Side-chain substitutions in a minibinder against a glutaredoxin domain-containing protein

The target was a glutaredoxin domain-containing protein, or one domain of it: MTSLLRRIFGRKPTAEHLTFTVYTRKQCGCCHKAIDVLEGFRKRYGFRIETVDVDDDPELVAKYDTEVPVVAVDGKVRFRGQVNPALLERLLVAEAARDAAE

The starting design was an 87-residue minibinder: NNKGLTKNQQDQAEMLEESLRWLMKMLKYYKKILKMIRMLKKEAIKSGSASKEVLRDFNEMIRMVIKMIKKTKRRQKIDAKMLKAIQ

Backbone model:
């Protein structure tokens, strides 16, 4: 019976299936802060971070103009302007639980 | 009501609703595990295979699952409060 607990509680759920895309600009203090928040959780949850400079793509400028940084998770925008650490944790806990249920 | 929610507030509410749905599923899962462990403990006592060490192991498992249930309920309260503050 002790091995059942080890299987349930000894396996750390991760979010390695997730890719976070950060739409950013050069010389963007808020963008750096958003990335720092993501990095604080990445070691625990293992997700990928991709950065995209919006100024390299006119369509992205049109989409995200004054909203940068924009953080999308697997194509779905989740944060605009800043990353709330409490909400990021809620998202990651939910996604890690979903992955572990497989 | 939802009058005047910004894009950020709409996104935050959606994330909290998703989290609450998953926390409900987690709570149901932990309750099922607790029921199963209690049943296995009862069967071990009935069959005479419940040594002092085996009973200690069952009790520790029960305690840990109850802890996870309490943690899940606490997180539900936090998320529900945050969602209410947006709406």
């Amino acid at each position: 019976m002790t091995s059942l607990l080890r299987r349930i509680f000894g396996r750390k759920p991760t979010a390695e299936h997730l890719t976070f895309t950060v739409y950013t600009r050069k010389q963007c203090g808020c963008c750096h802060k958003a990335i720092d928040v993501l990095e604080g959780f990445r070691k625990r949850y293992g997700f990928r971070i991709e950065t995209v400079d919006v100024d390299d793509d006119p369509e992205l400028v049109a989409k995200y103009d004054t909203e940068v940084p924009v953080v999308a998770v697997d194509g779905k925008v989740r944060f605009r302007g800043q990353v709330n650490p409490a909400l990021l944790e809620r998202l990651l806990v939910a996604e890690a639980a979903r992955d572990a249920a497989e | 009501n939802n009058k005047g929610l910004t894009k950020n507030q709409q996104d935050q509410a959606e994330m909290l609703e998703e989290s609450l749905r998953w926390l409900m599923k987690m709570l149901k899962y932990y309750k099922k595990i607790l029921k199963m462990i209690r049943m296995l403990k009862k069967e071990a006592i009935k069959s005479g295979s419940a040594s002092k060490e085996v009973l200690r192991d069952f009790n520790e498992m029960i305690r840990m699952v109850i802890k996870m249930i309490k943690k899940t309920k606490r997180r539900q309260k936090i998320d529900a409060k945050m969602l209410k503050a947006i709406q």

The site included a strand region of the target bearing Lys76, Arg78 and Arg80, and a helical surface bearing Leu87, Arg90, Leu91 and Arg98. The binder's first helix lay across both, while its second helix met Leu87, Arg90 and the target's N-terminal end. All structures and binding outcomes here were predicted, and none was checked by experiment. Each candidate was made from, and compared with, the best design so far, called the template.

The first candidate changed binder glutamate 14 to arginine. Glu14, in the first helix, had formed a salt bridge with target Lys76. On this prediction, the substitution would make binding weaker, and it was dropped. The binder could not be placed reliably on the target, so no new contacts could be read, but a positive charge facing a lysine probably turned attraction into repulsion.

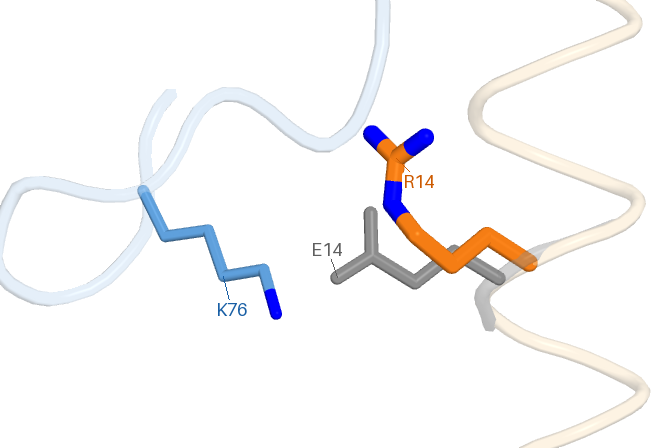
Glutamate 14 to arginine, with the old side chain in gray, the new one in orange and target Lys76 in blue. Only one of the repeated predictions is pictured each time, with dashes for its possible hydrogen bonds; the discussion ignores those that don't recur across predictions.

The next candidate changed asparagine 8 to tyrosine and leucine 40 to valine, both in the first helix. Asn8 had rested against target Arg80 and hydrogen-bonded to its backbone, while Leu40 had touched target Met1. With both in place, predicted binding fell, and the template stood. No dependable arrangement of the complex emerged. Losing the backbone hydrogen bond was one plausible cause, though neither substitution was tested alone.

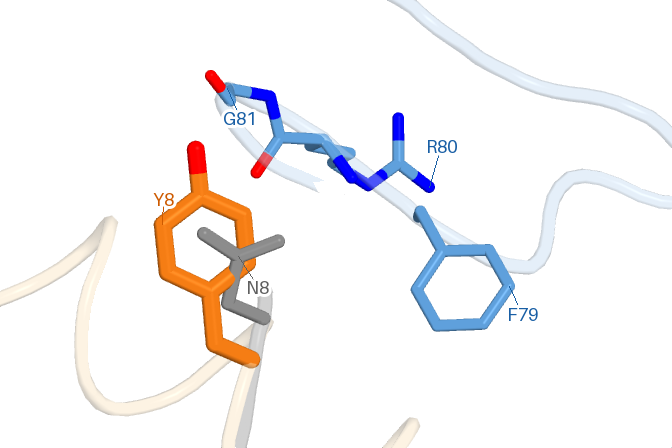
Asparagine 8 to tyrosine, beside target Phe79, Arg80 and Gly81.

Serine 19 to asparagine altered a first-helix residue that had only grazed target Arg90 and Ala94. Following this substitution, the modelled complex was far more stable, and the candidate became the template. Asn19 hydrogen-bonded to the backbone of Arg90 and sat against Ala94. Binder Met15 and Ile78 also gained contact with Arg90, and binder Met82 with target Ala86, although Met15 left target Phe79. The amide apparently spanned a gap too wide for serine and helped seat both binder helices on the target helix.

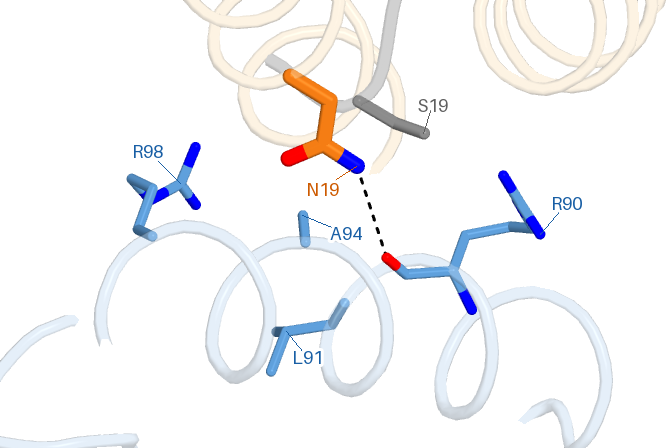
Serine 19 to asparagine, with target Arg90, Leu91, Ala94 and Arg98.

Glutamine 12 to asparagine shortened a first-helix side chain that had leaned on target Leu87. The computed effect on binding was favorable, and Asn12 joined Asn19 in the template. The new residue still touched Leu87, and binder Met68 picked up a contact with target Phe9. A shorter side chain has less freedom to lose on binding, which may have helped, but the contacts gave no clear explanation.

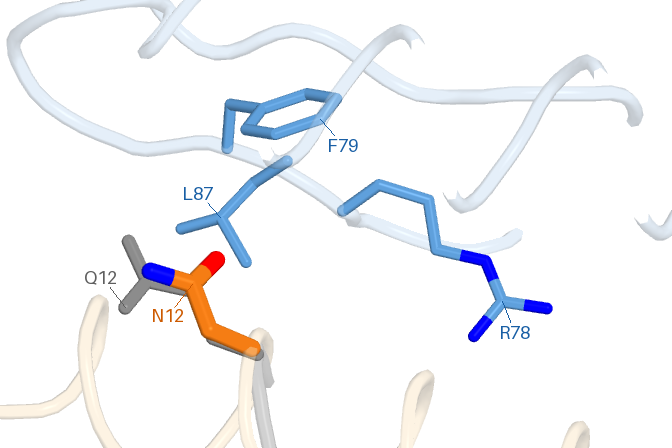
Glutamine 12 to asparagine, near target Arg78, Phe79 and Leu87.

Tryptophan 22 to leucine replaced a first-helix ring that had lain against target Ala97 and Arg98. Taken alone, this variant was expected to bind far less tightly than the template, and it was set aside. Leu22 touched target Ala94 and Arg98, while binder Met26 reached Ala97 and binder Glu60 met target Leu5. These new contacts evidently did not make up for the indole, whose broad face probably covered the alanine and the arginine's long side chain better than leucine could.

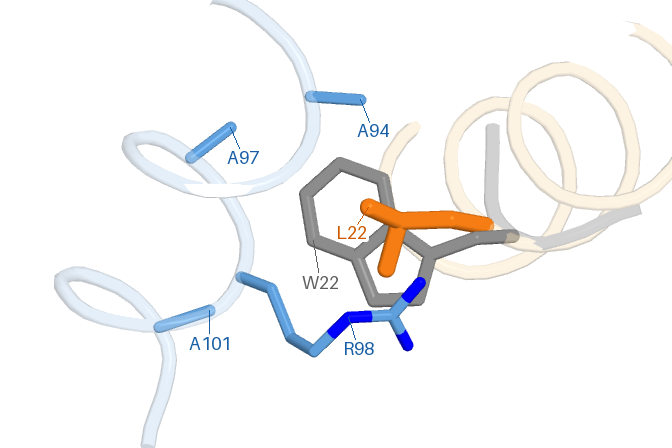
Tryptophan 22 to leucine, with target Ala94, Ala97, Arg98 and Ala101.

Leucine 16 to glutamine put a polar amide where the first helix had contacted target Leu87 and Arg90. Introducing it brought a steep decline in predicted binding, so Leu16 stayed. The binder's placement became uncertain. Leucine probably suited the nonpolar surface formed by Leu87 and the carbon chain of Arg90, where an amide would shed water without an obvious hydrogen-bond partner in return.

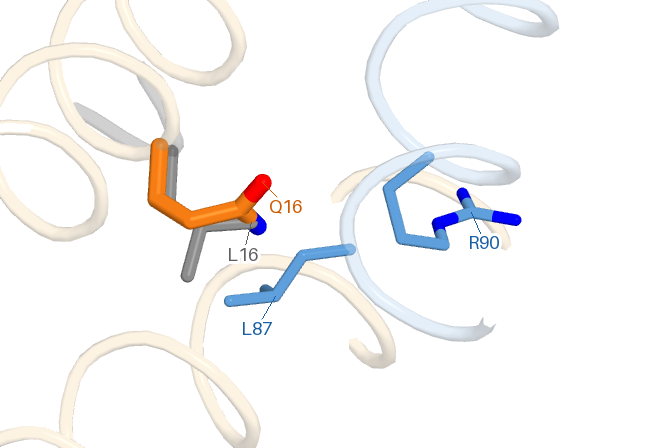
Leucine 16 to glutamine, facing target Leu87 and Arg90.

In the second helix, methionine 64 to tryptophan enlarged a residue that had touched target Leu5 and Phe9. By the prediction, binding would be about the same, and the template was kept. Trp64 held on to Phe9 but not Leu5, while binder Met61 lost Leu5 and binder Met68 lost Phe9. The larger ring may simply have taken over surface that its neighbors had been covering.

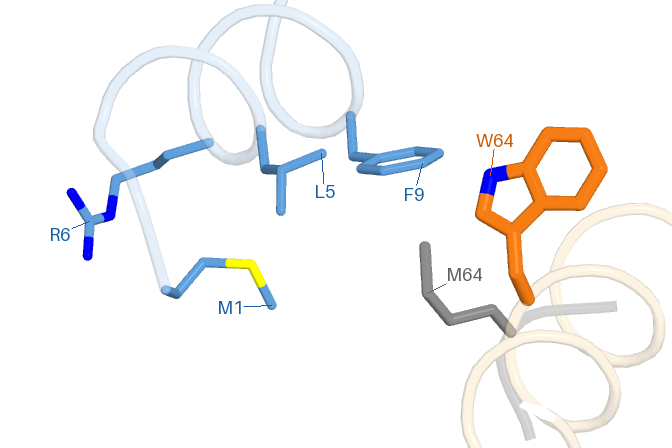
Methionine 64 to tryptophan, among target Met1, Leu5, Arg6 and Phe9.

Another candidate combined tryptophan 22 to leucine with valine 54 to threonine. Trp22 had covered target Ala97 and Arg98, whereas Val54, in the second helix, had no lasting contact with the target. With the pair in place, computed binding fell sharply, and neither was kept. Leu22 again met target Ala94 and Arg98, binder Met26 again reached Ala97, and binder Asp57 gained a hydrogen bond to target Thr2. Thr54 found no regular partner. Since Leu22 alone had fared similarly, losing the ring was the likely cause.

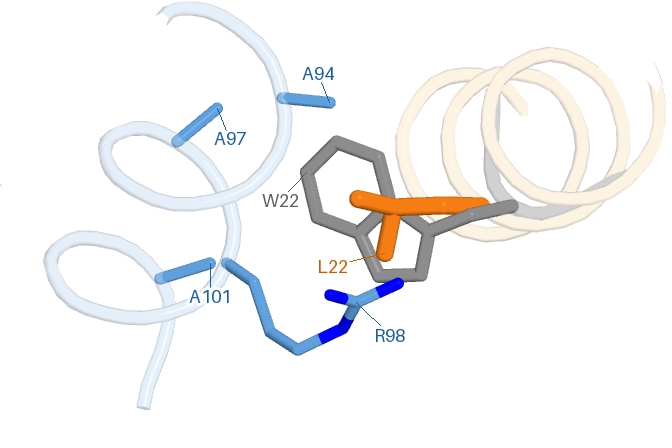
Tryptophan 22 to leucine in the paired candidate, with target Ala94, Ala97, Arg98 and Ala101.

Leucine 16 to glutamate placed a negative charge where the leucine had met target Leu87 and Arg90. After this change, the complex was predicted to be far less stable, and the template was unchanged. The model offered no trustworthy geometry. A nearby arginine might seem to invite an acid, but the similar result with neutral glutamine suggested that this position needed nonpolar packing.

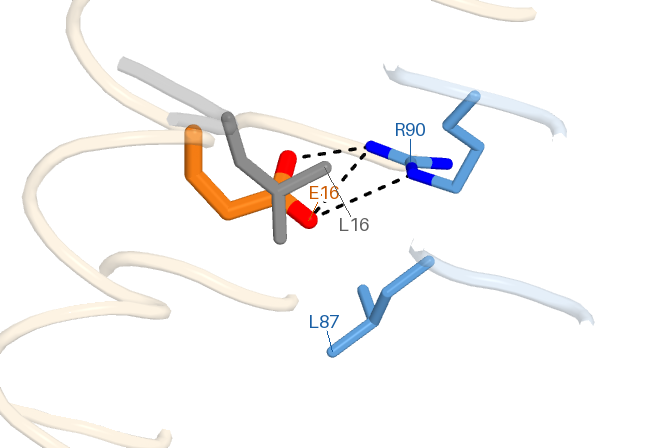
Leucine 16 to glutamate, beside target Leu87 and Arg90.

Lysine 7 to proline came together with arginine 75 to aspartate. Lys7, early in the first helix, had formed a salt bridge with target Glu67 but also lay against the like-charged target Arg80. Arg75, in the second helix, had touched target Val93. The modelled effect on binding was favorable, and both substitutions entered the template. Pro7 kept contact with Arg80 while giving up the Glu67 bridge, and Asp75 formed a salt bridge with target Arg90. Removing two positive charges and adding a negative one plausibly suited this arginine-rich surface, and proline is often tolerated at the start of a helix. The credit could not be divided between them.

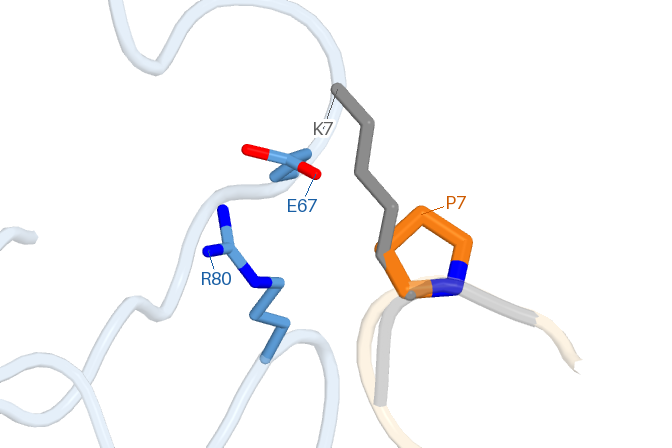
Lysine 7 to proline, with target Glu67 and Arg80.

Proline 7 to glutamine was then paired with methionine 26 to valine, both in the first helix. Pro7 had rested on target Arg80, and Met26 had only brushed target Ala101. This variant was expected to bind about as tightly as the template and was not adopted. Gln7 still touched Arg80, and Val26 met target Ala97 and Ala101. Gains elsewhere, including a salt bridge from binder Glu18 to target Lys76, seemed to be offset by lost packing at binder Asn8, Asp11 and Leu16. Proline itself was probably not essential.

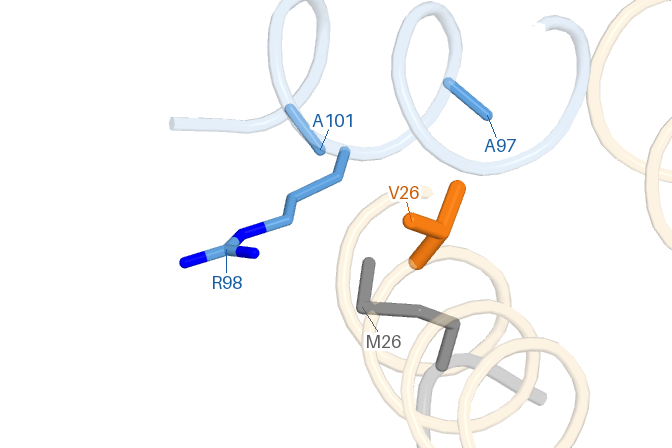
Methionine 26 to valine, near target Ala97, Arg98 and Ala101.

Asparagine 19 to glutamine added one carbon to the side chain that had hydrogen-bonded to the backbone of target Arg90 and touched target Ala94. Introducing it gave a decline in predicted binding, and Asn19 was retained. Gln19 kept the Ala94 contact but lost the hydrogen bond, and binder Met15 and Leu16 both came away from Arg90. The amide was the same, so its reach was probably what mattered.

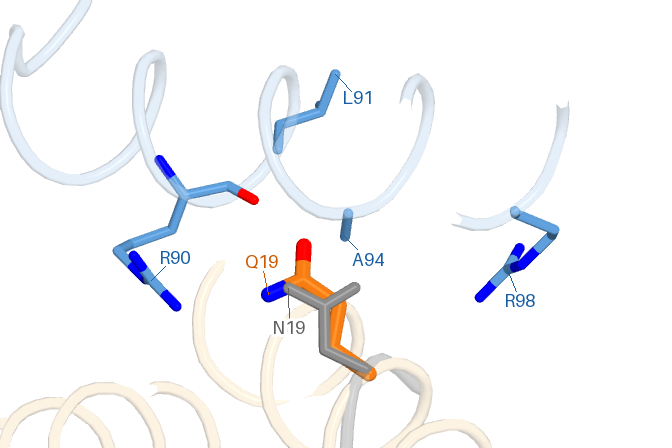
Asparagine 19 to glutamine, with target Arg90, Leu91, Ala94 and Arg98.

Asparagine 19 to histidine put a ring in place of the same amide, with its bond to the target Arg90 backbone and its contact with Ala94. On this prediction, binding would be far weaker, and the template stood. His19 lay against Arg90 without the hydrogen bond, and the binder shifted on the target. Binder Met15 and Leu16 lost Arg90, Met15 met target Phe79, and binder Trp22 gained target Val93 and Ala94. Of the four residues seen at this position, only asparagine seemed to have the length and shape for the backbone bond.

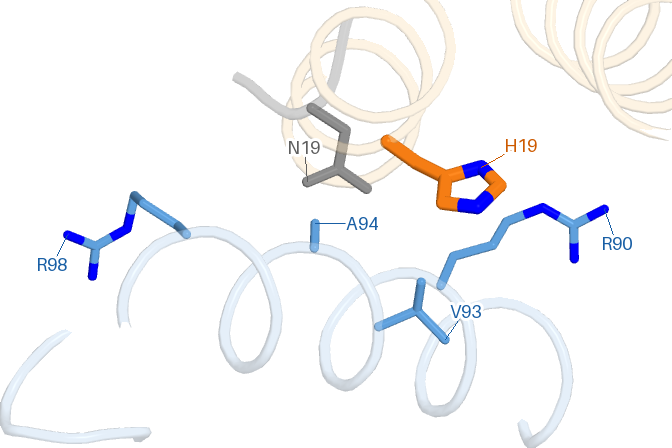
Asparagine 19 to histidine, with target Arg90, Val93, Ala94 and Arg98.

Tryptophan 22 to isoleucine was combined with aspartate 79 to phenylalanine. Trp22 had lain on target Ala97 and Arg98, and Asp79, in the second helix, had formed a salt bridge with target Arg90. With both in place, modelled binding fell steeply, and the candidate was discarded. Its position on the target was too uncertain to interpret. Losing the indole fitted the earlier leucine results, but losing the charge pair could also have contributed.

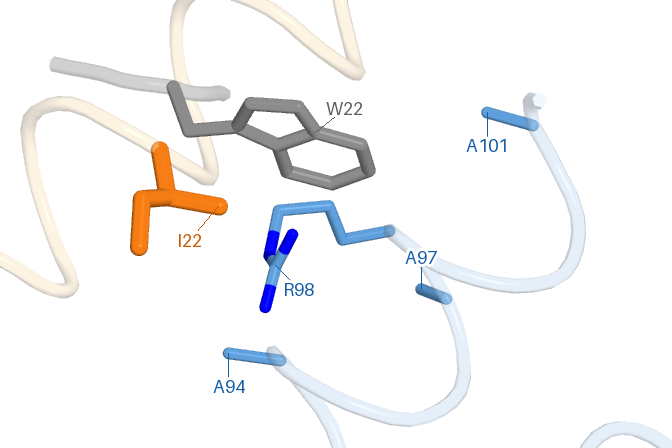
Tryptophan 22 to isoleucine, beside target Ala94, Ala97, Arg98 and Ala101.

Asparagine 8 to methionine came with aspartate 75 to threonine. Asn8 had hydrogen-bonded to the backbone of target Arg80, and Asp75 had paired with target Arg90. Following these substitutions, the computed complex was far less stable, and neither was carried forward. Met8 only skimmed target Arg80 and Gln82, and Thr75 scarcely reached target Arg90 and Val93. Binder Pro7 and Asp11 also lost packing against the target strand. Each helix had given up a polar anchor, which probably explained the drop, though their shares were unknown.

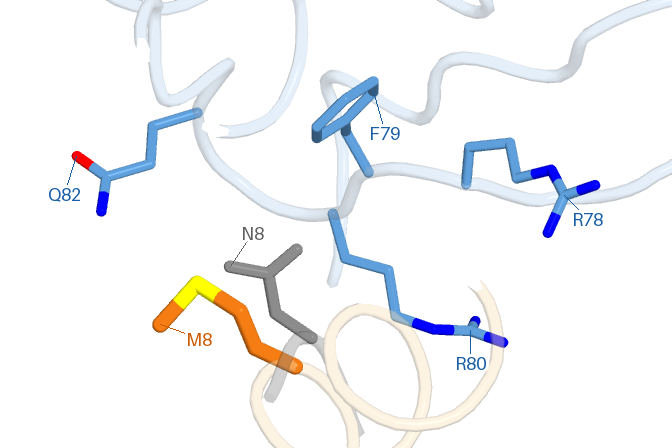
Asparagine 8 to methionine, with target Arg78, Phe79, Arg80 and Gln82.

Aspartate 11 to glutamine, in the first helix, was paired with aspartate 57 to glutamate, in the second. Asp11 had touched target Arg78 and formed a salt bridge with target Arg80, while Asp57 had hydrogen-bonded to target Thr2. The predicted effect on binding was strongly unfavorable, and both aspartates stayed. Gln11 touched target Val77 and Arg78 and bonded to the Val77 backbone, while Glu57 had no consistent partner. Binder Pro7 and Asn8 lost packing on Arg80, and target Lys76 traded binder Glu14 for Glu18. The new hydrogen bond apparently could not repay the loosened hold on Arg80, the lost Thr2 bond, or both.

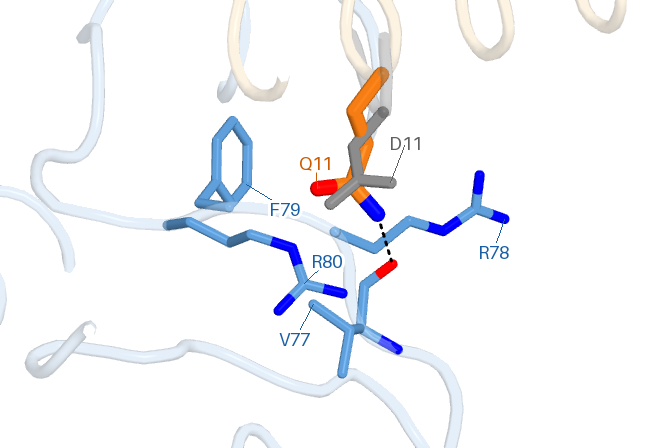
Aspartate 11 to glutamine, along target Val77, Arg78, Phe79 and Arg80.

Methionine 82 to leucine changed a second-helix residue that had touched target Ala86, Leu87 and Arg90. On its own, this variant was predicted to bind about as tightly as the template, and Met82 was kept. Leu82 contacted only Arg90, which suggested that the other two contacts contributed little.

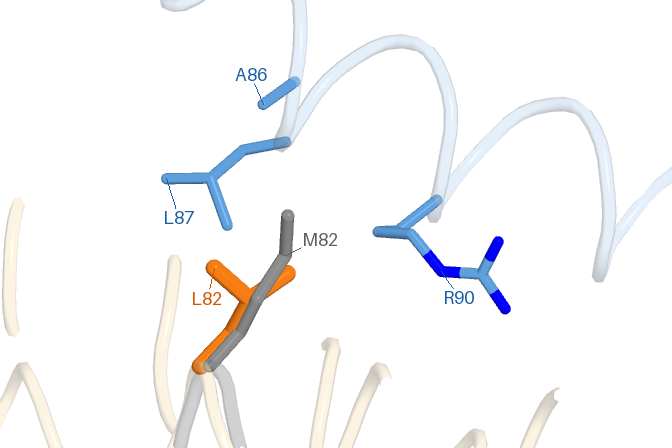
Methionine 82 to leucine, near target Ala86, Leu87 and Arg90.

The best design overall carried serine 19 to asparagine, glutamine 12 to asparagine, lysine 7 to proline and arginine 75 to aspartate. Its interface was modelled with confidence, and its predicted binding was far better than that of the starting design.

Its sequence was: NNKGLTPNQQDNAEMLEENLRWLMKMLKYYKKILKMIRMLKKEAIKSGSASKEVLRDFNEMIRMVIKMIKKTKRDQKIDAKMLKAIQ

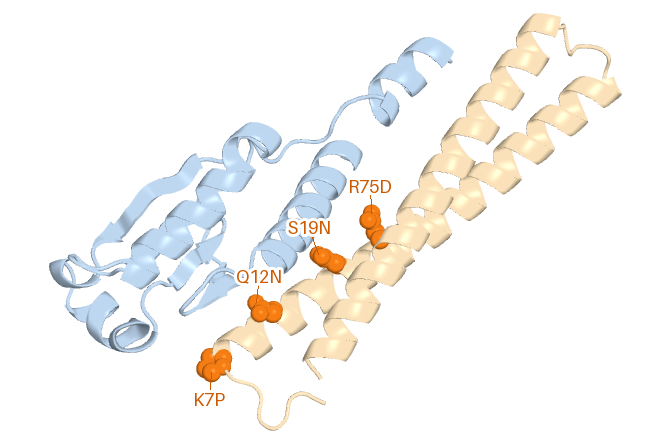
The whole final complex, with the target in pale blue, the binder in pale orange and the side chains that differ from the start as orange spheres.

Against the target helix, the predictions favored asparagine at binder position 19 for the Arg90 backbone, nonpolar leucine at 16 for Leu87 and Arg90, and a broad tryptophan at 22 for Ala97 and Arg98. Asparagine was preferred to glutamine at 12, and binder Met15, never varied, linked the target's strand and helix. Around this core, the favored design met the target's positive charges with acids: binder Asp11, Glu14 and Glu18 paired with target Arg80, Lys76 and Arg78 respectively, and binder Asp75 and Asp79 with target Arg90. It also kept Asn8 on the target's backbone and an uncharged residue at 7. Of these surrounding positions, only 14 was tested alone, and 18 was never changed.

Binder positions 26, 64 and 82 accepted the nonpolar alternatives tried, with no evident gain. The predictions argued against a polar or charged residue at 16, a smaller aliphatic one at 22, a longer or bulkier one at 19, and a positive charge at 14 facing the target's basic strand.